A tryptophan sits in a loop of methionyl-tRNA formyltransferase from Clostridiaceae, offering a binder a broad aromatic face. Nearby lie a tyrosine, an isoleucine and helices bearing both polar and nonpolar side chains.

Target sequence: GKICGVKQQSDGSSYVQMLNKQMAKINWNDSSINIHNLIRGLSSWPYKNINSWPTAHTYYKDIPIKIFKSKSLEANIIKPPGYIIDANNEGITVATNNGILIIEILQFLGGKPLEVKEFLKGNKIEKGIVLS

Starting design, an 83-residue minibinder: MSEYEEILEKLKKLLEKAKTVTEEQLEEYRKEVREVASALEFDKKILELFQQIMVYLAGKYGLPDEELDKIKEMFYKKIEEQQ

The predicted pose of the binder on its target:
Amino acid sequence: GKICGVKQQSDGSSYVQMLNKQMAKINWNDSSINIHNLIRGLSSWPYKNINSWPTAHTYYKDIPIKIFKSKSLEANIIKPPGYIIDANNEGITVATNNGILIIEILQFLGGKPLEVKEFLKGNKIEKGIVLS
Amino acid sequence: MSEYEEILEKLKKLLEKAKTVTEEQLEEYRKEVREVASALEFDKKILELFQQIMVYLAGKYGLPDEELDKIKEMFYKKIEEQQ
Repeated sequence: GKICGVKQQSDGSSYVQMLNKQMAKINWNDSSINIHNLIRGLSSWPYKNINSWPTAHTYYKDIPIKIFKSKSLEANIIKPPGYIIDANNEGITVATNNGILIIEILQFLGGKPLEVKEFLKGNKIEKGIVLS
Repeated sequence: MSEYEEILEKLKKLLEKAKTVTEEQLEEYRKEVREVASALEFDKKILELFQQIMVYLAGKYGLPDEELDKIKEMFYKKIEEQQ
């Protein structure tokens, strides 16, 4: 896996921080199950998030988004990994390499963690954008 | 401080153990993680090691949310109380 390929560049705290940062960036070319498990393993939800701590994250139009809760479902989707299929009160549905990931709780830059249904009351998520 | 260094060593050993735990050993390993989590003090390095262990439990070992939540409660709730 990805862990086996990590080079040891330095010792101490900077090496540990780099591993967590690399692990925390979502690779949408992974399976939805693997992405889901990364999210739930790193997530502090429902406890308070500490801003400097690694959380599973992605980028929407270059804006960082932290993801705290998700659901993984099997699906045959013919869309590129990271493609936003739908955004509604049930969540933001995203294509992966195998299955779909439904984002249920997210935090936009500078905001607080919100359920997607609450987030969509004040924000728009465009279908067809590819998360990166 | 020797107590801090002891905690870090326990976490490093638990992380190495996470790579090789068998199905038969998983219940005892999970209990060991919970015990260490209950004794943790807040520190950035402790958090990062704890998170790596949690990713192994969630992913490689497929622990259900209820079990992960019990471990998270012991760690994150304690951190909130120290704020």

All structures and outcomes here come from computational prediction, not from measurement.

The binder meets the target mainly through its third and fourth helices. Helix 3 runs past the target's Val16, Asn20, Met23 and Leu42, while helix 4 reaches from the target's Arg40 to the loop carrying Tyr47 and Trp53. Every substitution is in the binder, and each variant is built on and compared with the current lead, initially the starting design.

## Variant 1: helix 4 and the tail

The model suggests that Asp65→Asn/Leu68→Trp/Gln83→Glu leaves affinity far lower. In the lead, Asp65 forms a salt bridge with the target's Arg40, Leu68 rests against that arginine, and Gln83 only grazes the target. The variant cannot be placed reliably, but lost charge pairing and crowding are plausible causes.

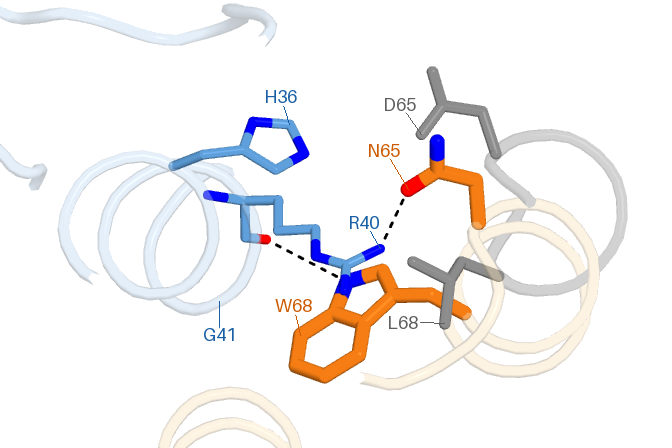
Leu68→Trp and Asp65→Asn near the target's Arg40, with old side chains gray, new ones orange and target residues blue. Dashes in these pictures mark polar contacts in a single prediction; the description keeps to bonds found in a majority of the models.

## Variant 2: positions 47 and 76

Between the current lead and Leu47→Ile/Tyr76→Phe, the predicted better binder is the lead. Both original residues touch the target's Trp53, and Tyr76 also meets its Ser44 and Tyr47. The changes are conservative, and with no dependable structure the loss goes unexplained.

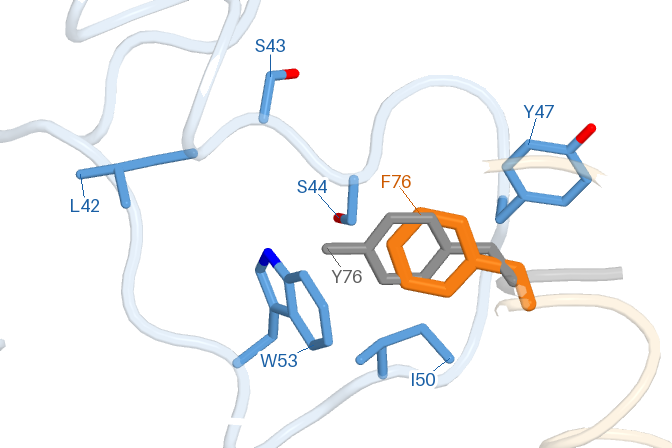
Tyr76→Phe near the target's Ser44, Tyr47 and Trp53.

## Variant 3: two lysines

According to the prediction, Lys44→Asp/Lys72→Trp makes the binder far better at holding the target. Asp44 has less contact with the target's Gln17 than lysine did. Trp72 trades hydrogen bonds to the target's backbone at Arg40 and Ser43 for packing against Ser43 and Ser44, while the binder's Phe75 reaches the target's Trp53. Added buried surface may explain the gain. This becomes the lead.

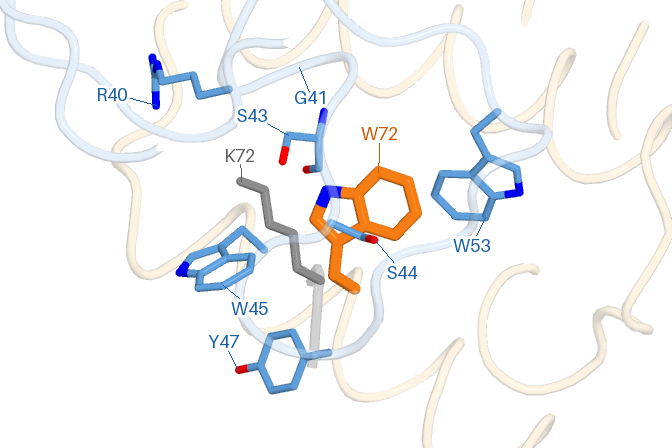
Lys72→Trp beside the target's Arg40, Ser43 and Ser44.

## Variant 4: positions 49, 51 and 73

When you put Leu49→Gln/Gln51→Ile/Glu73→Asn into the binder, predicted affinity falls sharply, and no trustworthy pose emerges. Leu49 had covered the target's Val16, and Glu73 had brushed its Tyr47. Gln51 had hydrogen-bonded to the target's Asn20 and to backbone at Leu42 and Pro54. Isoleucine cannot do that, though the blame may lie elsewhere.

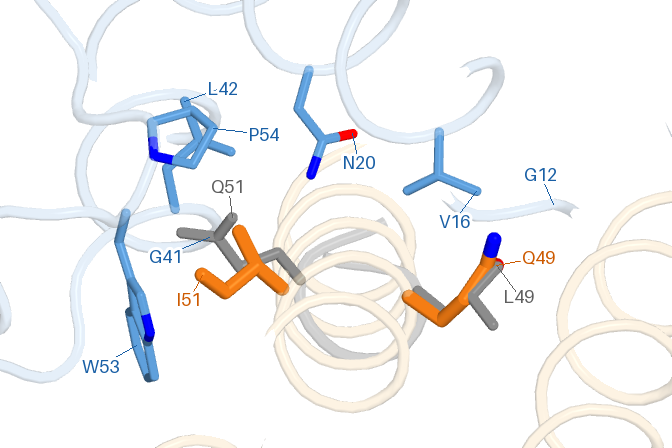
Gln51→Ile and Leu49→Gln, overlaid on the lead's pose, near the target's Val16, Asn20 and Leu42.

## Variant 5: positions 48, 51 and 76

Glu48→Tyr/Gln51→Ser/Tyr76→Phe is predicted to stabilize the complex. Glu48 lay along the target's Val16, Gln17 and Asn20; Tyr48 covers Leu19, Asn20 and Met23, a largely nonpolar patch suited to a ring. Ser51 gives up glutamine's hydrogen bonds, so these are evidently dispensable here. Phe76 picks up the target's Ile50, and the binder's Asp44 now hydrogen-bonds to Gln17. All three substitutions carry forward.

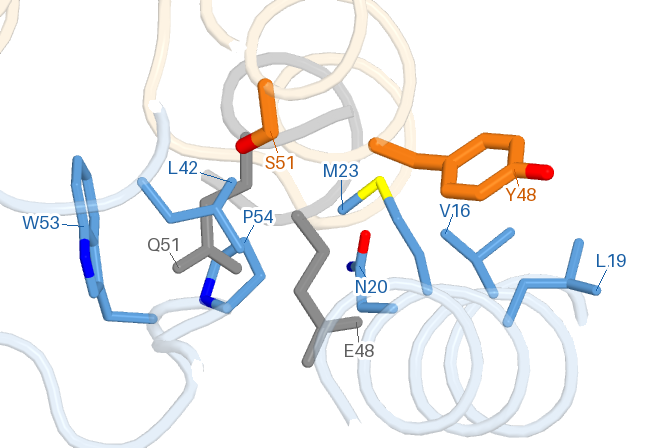
Glu48→Tyr and Gln51→Ser facing the target's Leu19, Asn20 and Met23.

## Variant 6: two aromatic residues

The model suggests that Tyr48→Phe/Phe75→Leu leaves affinity far below the lead's. Phe48 keeps tyrosine's partners, and Leu75 touches the target's Trp53, which Phe75 does not steadily do in this lead. Some helix 3 contacts fade, but the contacts hardly explain so large a drop.

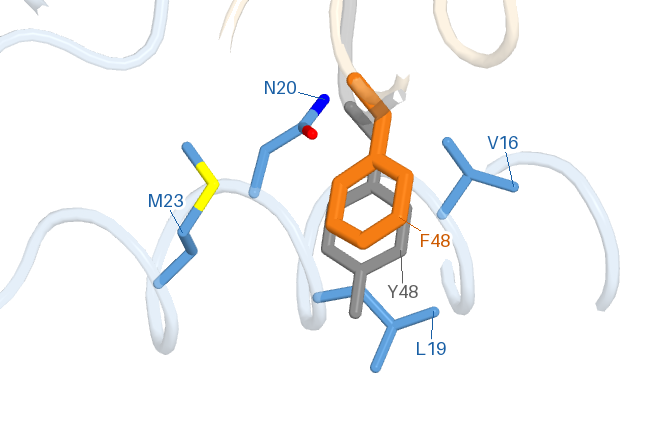
Tyr48→Phe against the target's Leu19, Asn20 and Met23.

## Variant 7: positions 52 and 76

Of the current lead and Gln52→Tyr/Phe76→Leu, the lead is predicted to bind far better. Tyr52 meets the target's Met23, as glutamine did. Leu76 retains Trp53 but loses the target's Ser44, Tyr47 and Ile50, suggesting that spanning this loop takes a ring. The binder also shifts, and its Asp44 lets go.

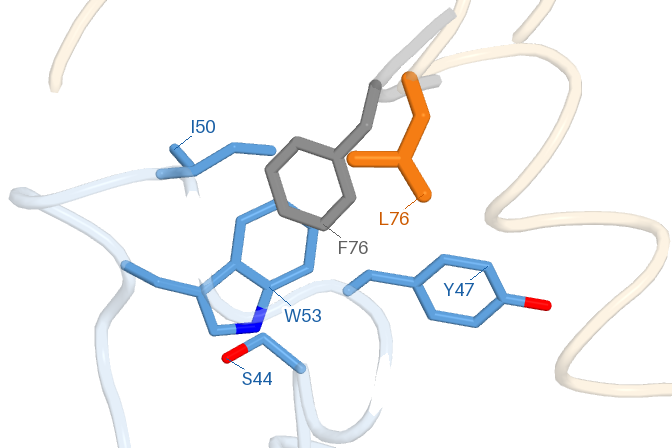
Phe76→Leu among the target's Ser44, Tyr47, Ile50 and Trp53.

## Variant 8: positions 45 and 72

By the prediction, Lys45→Phe/Trp72→Tyr makes the binder far worse at holding the target. In the lead, Lys45 touches the target's Val16, and Trp72 has come to hydrogen-bond with target backbone at Gly41 and Ser43. Tyrosine's donor sits elsewhere and may miss these partners, but the pose is too uncertain to tell.

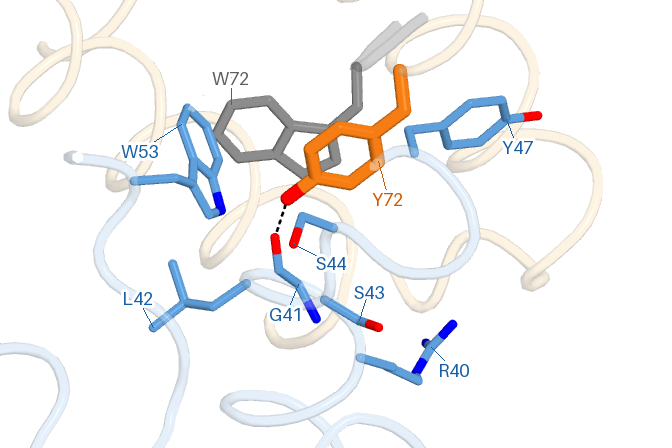
Trp72→Tyr near the target's Gly41, Leu42 and Ser43.

## Variant 9: positions 55 and 72

Put Val55→Leu/Trp72→Lys into the binder and predicted affinity rises. Valine touched the target's Leu38 and Leu42; the longer leucine adds Met23 and Gly41, apparently filling this hydrophobic hollow better. The restored Lys72 hydrogen-bonds to target backbone at Arg40 and Ser43, so tryptophan is not essential there. The binder's Phe50 and Ser51 also reach the target's Trp53. This is the new lead.

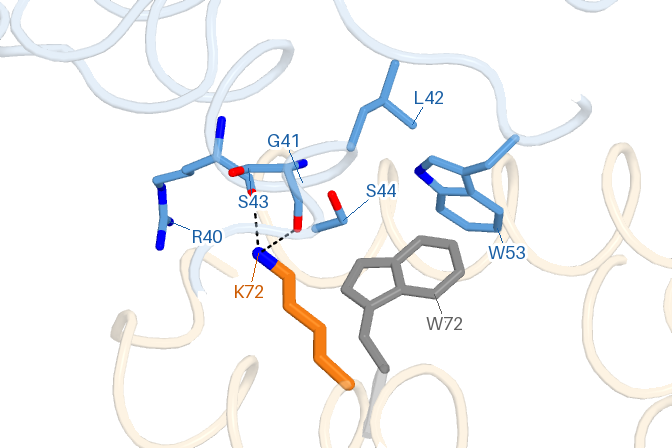
Trp72→Lys beside the target's Arg40 and Ser43.

## Variant 10: positions 47 and 54

The computed outcome of Leu47→Ile/Met54→Leu is a more stable complex. Ile47 keeps the target's Ile50 and Trp53 and exchanges Ser52 for Pro54. Met54 only skimmed the target's Gly41, whereas Leu54 lies against Trp53, probably improving its nonpolar enclosure. Both are kept. Like Phe76, Ile47 appeared in unsuccessful variant 2, so context matters.

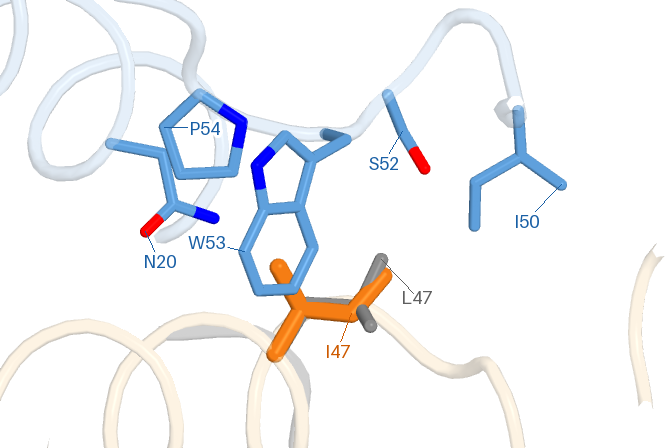
Leu47→Ile beside the target's Ile50, Trp53 and Pro54.

## Variant 11: positions 44 and 58

The model suggests that Asp44→Leu/Ala58→Ser leaves affinity much lower. Leu44 touches the target's Ser13 and Val16 but forfeits aspartate's hydrogen bond to Gln17, perhaps a costly trade at this polar spot. Ser58 keeps alanine's hold on the target's Arg40 and adds a hydrogen bond to Asn37's backbone, without rescuing the pair.

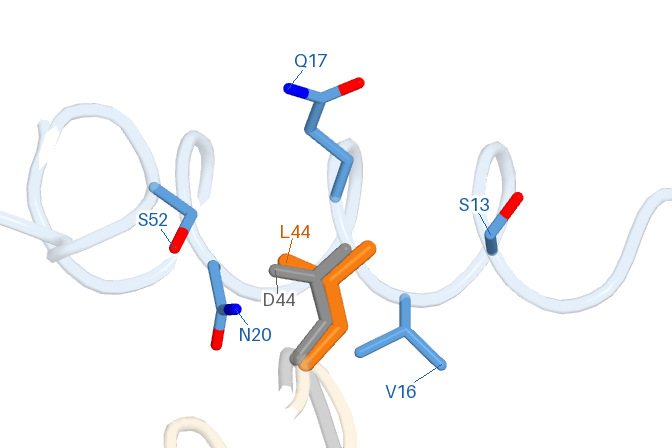
Asp44→Leu near the target's Ser13, Val16 and Gln17.

## Variant 12: two glutamates

Between the current lead and Glu73→Lys/Glu80→Gln, neither is predicted to bind appreciably better. Lys73 makes fuller contact with the target's Tyr47, while Gln80 stays against its Lys48 but loses a hydrogen bond to that residue's backbone. These changes may be minor or may cancel. The lead stands.

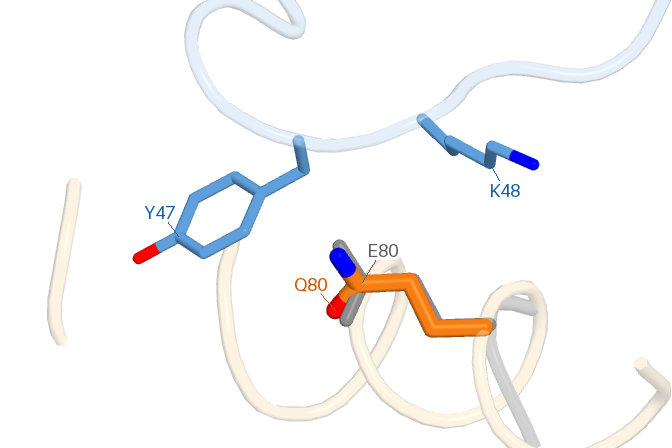
Glu80→Gln beside the target's Tyr47 and Lys48.

## Variant 13: positions 51 and 80

According to the prediction, Ser51→His/Glu80→Pro weakens the binder's hold. Serine touched only the target's Trp53; histidine hydrogen-bonds to it and also reaches Met23, Leu42 and Pro54. However, Pro80 loses the target's Lys48, and the binder's Lys77 and Ile79 disengage. Proline may disturb the end of helix 4, masking any benefit from histidine.

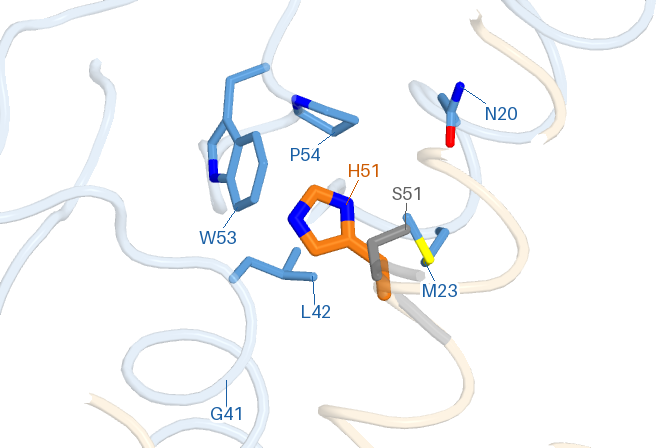
Ser51→His among the target's Met23, Leu42, Trp53 and Pro54.

## Variant 14: positions 48 and 72

With Tyr48→Val/Lys72→Leu in the binder, predicted affinity falls steeply, and the model finds no convincing placement. Valine is probably too short to cover the target's Val16, Leu19 and Asn20 as tyrosine did, and leucine cannot supply lysine's hydrogen bonds to target backbone. Either could be responsible.

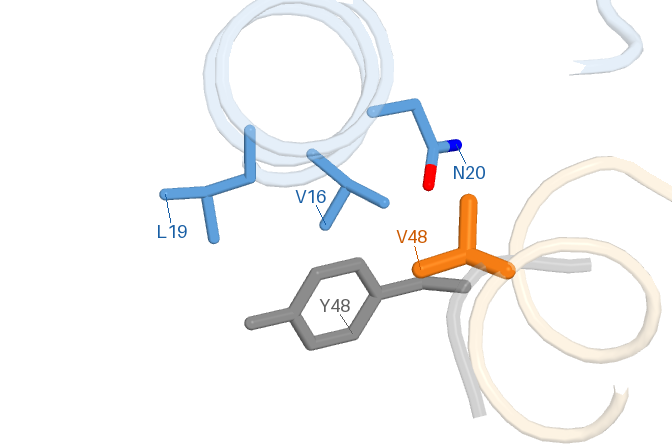
Tyr48→Val, overlaid on the lead's pose, near the target's Val16, Leu19 and Asn20.

## Variant 15: helices 1 and 4

Lys13→Glu/Ile79→Leu leaves the complex's computed stability about the same. Position 13 makes no lasting contact either way. Leu79 loses the target's Asn49 but keeps Ile50, which either aliphatic side chain seems to suit. The lead is retained.

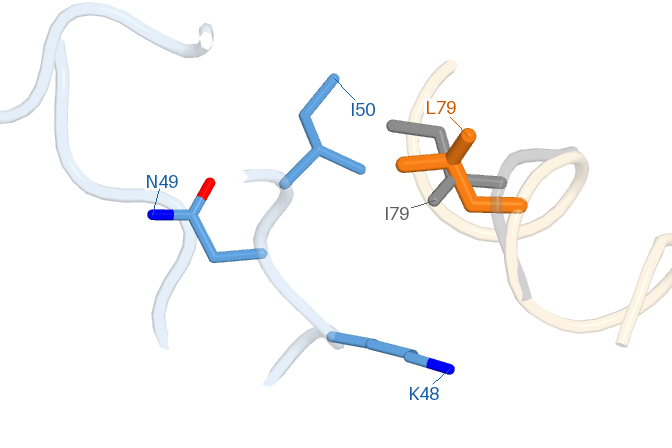
Ile79→Leu beside the target's Asn49 and Ile50.

## Variant 16: positions 55 and 76

The model suggests that Leu55→Phe/Phe76→Tyr leaves affinity far lower. Phe55 keeps the target's Met23 and Leu38 but loses Gly41 and Leu42, as though too bulky to seat in the hollow. Tyr76 preserves phenylalanine's packing and adds a hydrogen bond to the target's Trp53, so position 55 is the likelier cause.

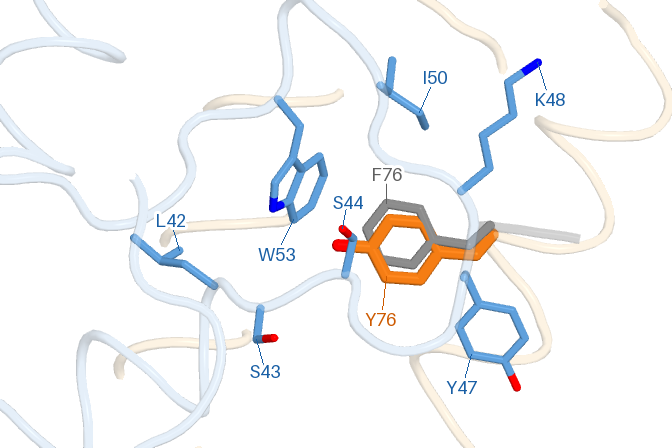
Phe76→Tyr among the target's Ser44, Tyr47 and Trp53.

## The resulting design

The best design is variant 10, which carries Lys44→Asp/Leu47→Ile/Glu48→Tyr/Gln51→Ser/Met54→Leu/Val55→Leu/Tyr76→Phe. Its interface is modelled confidently, and it is predicted to bind far better than the starting design.

Final sequence: MSEYEEILEKLKKLLEKAKTVTEEQLEEYRKEVREVASALEFDDKIIYLFSQILLYLAGKYGLPDEELDKIKEMFFKKIEEQQ

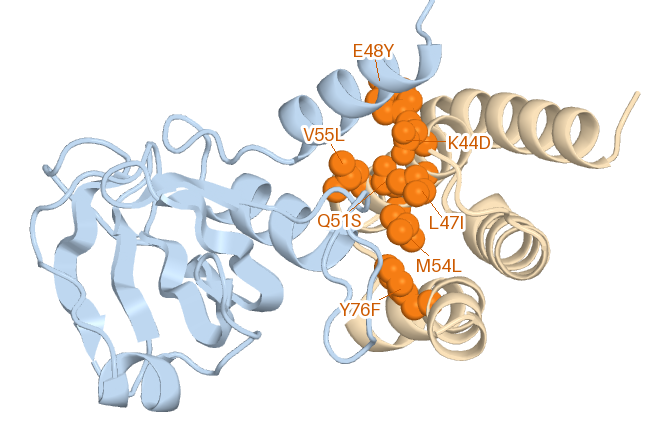
The final complex, with the target pale blue, the binder pale orange and side chains changed from the start as orange spheres.

## What this target wants

Because substitutions came in groups, individual preferences remain inferences. The predictions favor a mostly nonpolar collar around the target's Trp53, built from the binder's Ile47, Phe50, Ser51, Leu54, Phe75 and Phe76. They favor leucine at binder position 55, in the hollow between the target's Met23, Leu38 and Leu42, and tyrosine at 48, across its Leu19 and Asn20.

Polar anchors complete the favored interface: the binder's Asp44 toward the target's Gln17, Asp65 paired with its Arg40, and lysine or tryptophan at 72 donating hydrogen bonds to its backbone. Binder positions 73, 79 and 80 appear to tolerate some change.

The predictions argue against variants that strip those anchors, lose the ring at 48 or 76, put phenylalanine at 55 or place proline at 80. An extra hydrogen bond is not enough to justify such losses.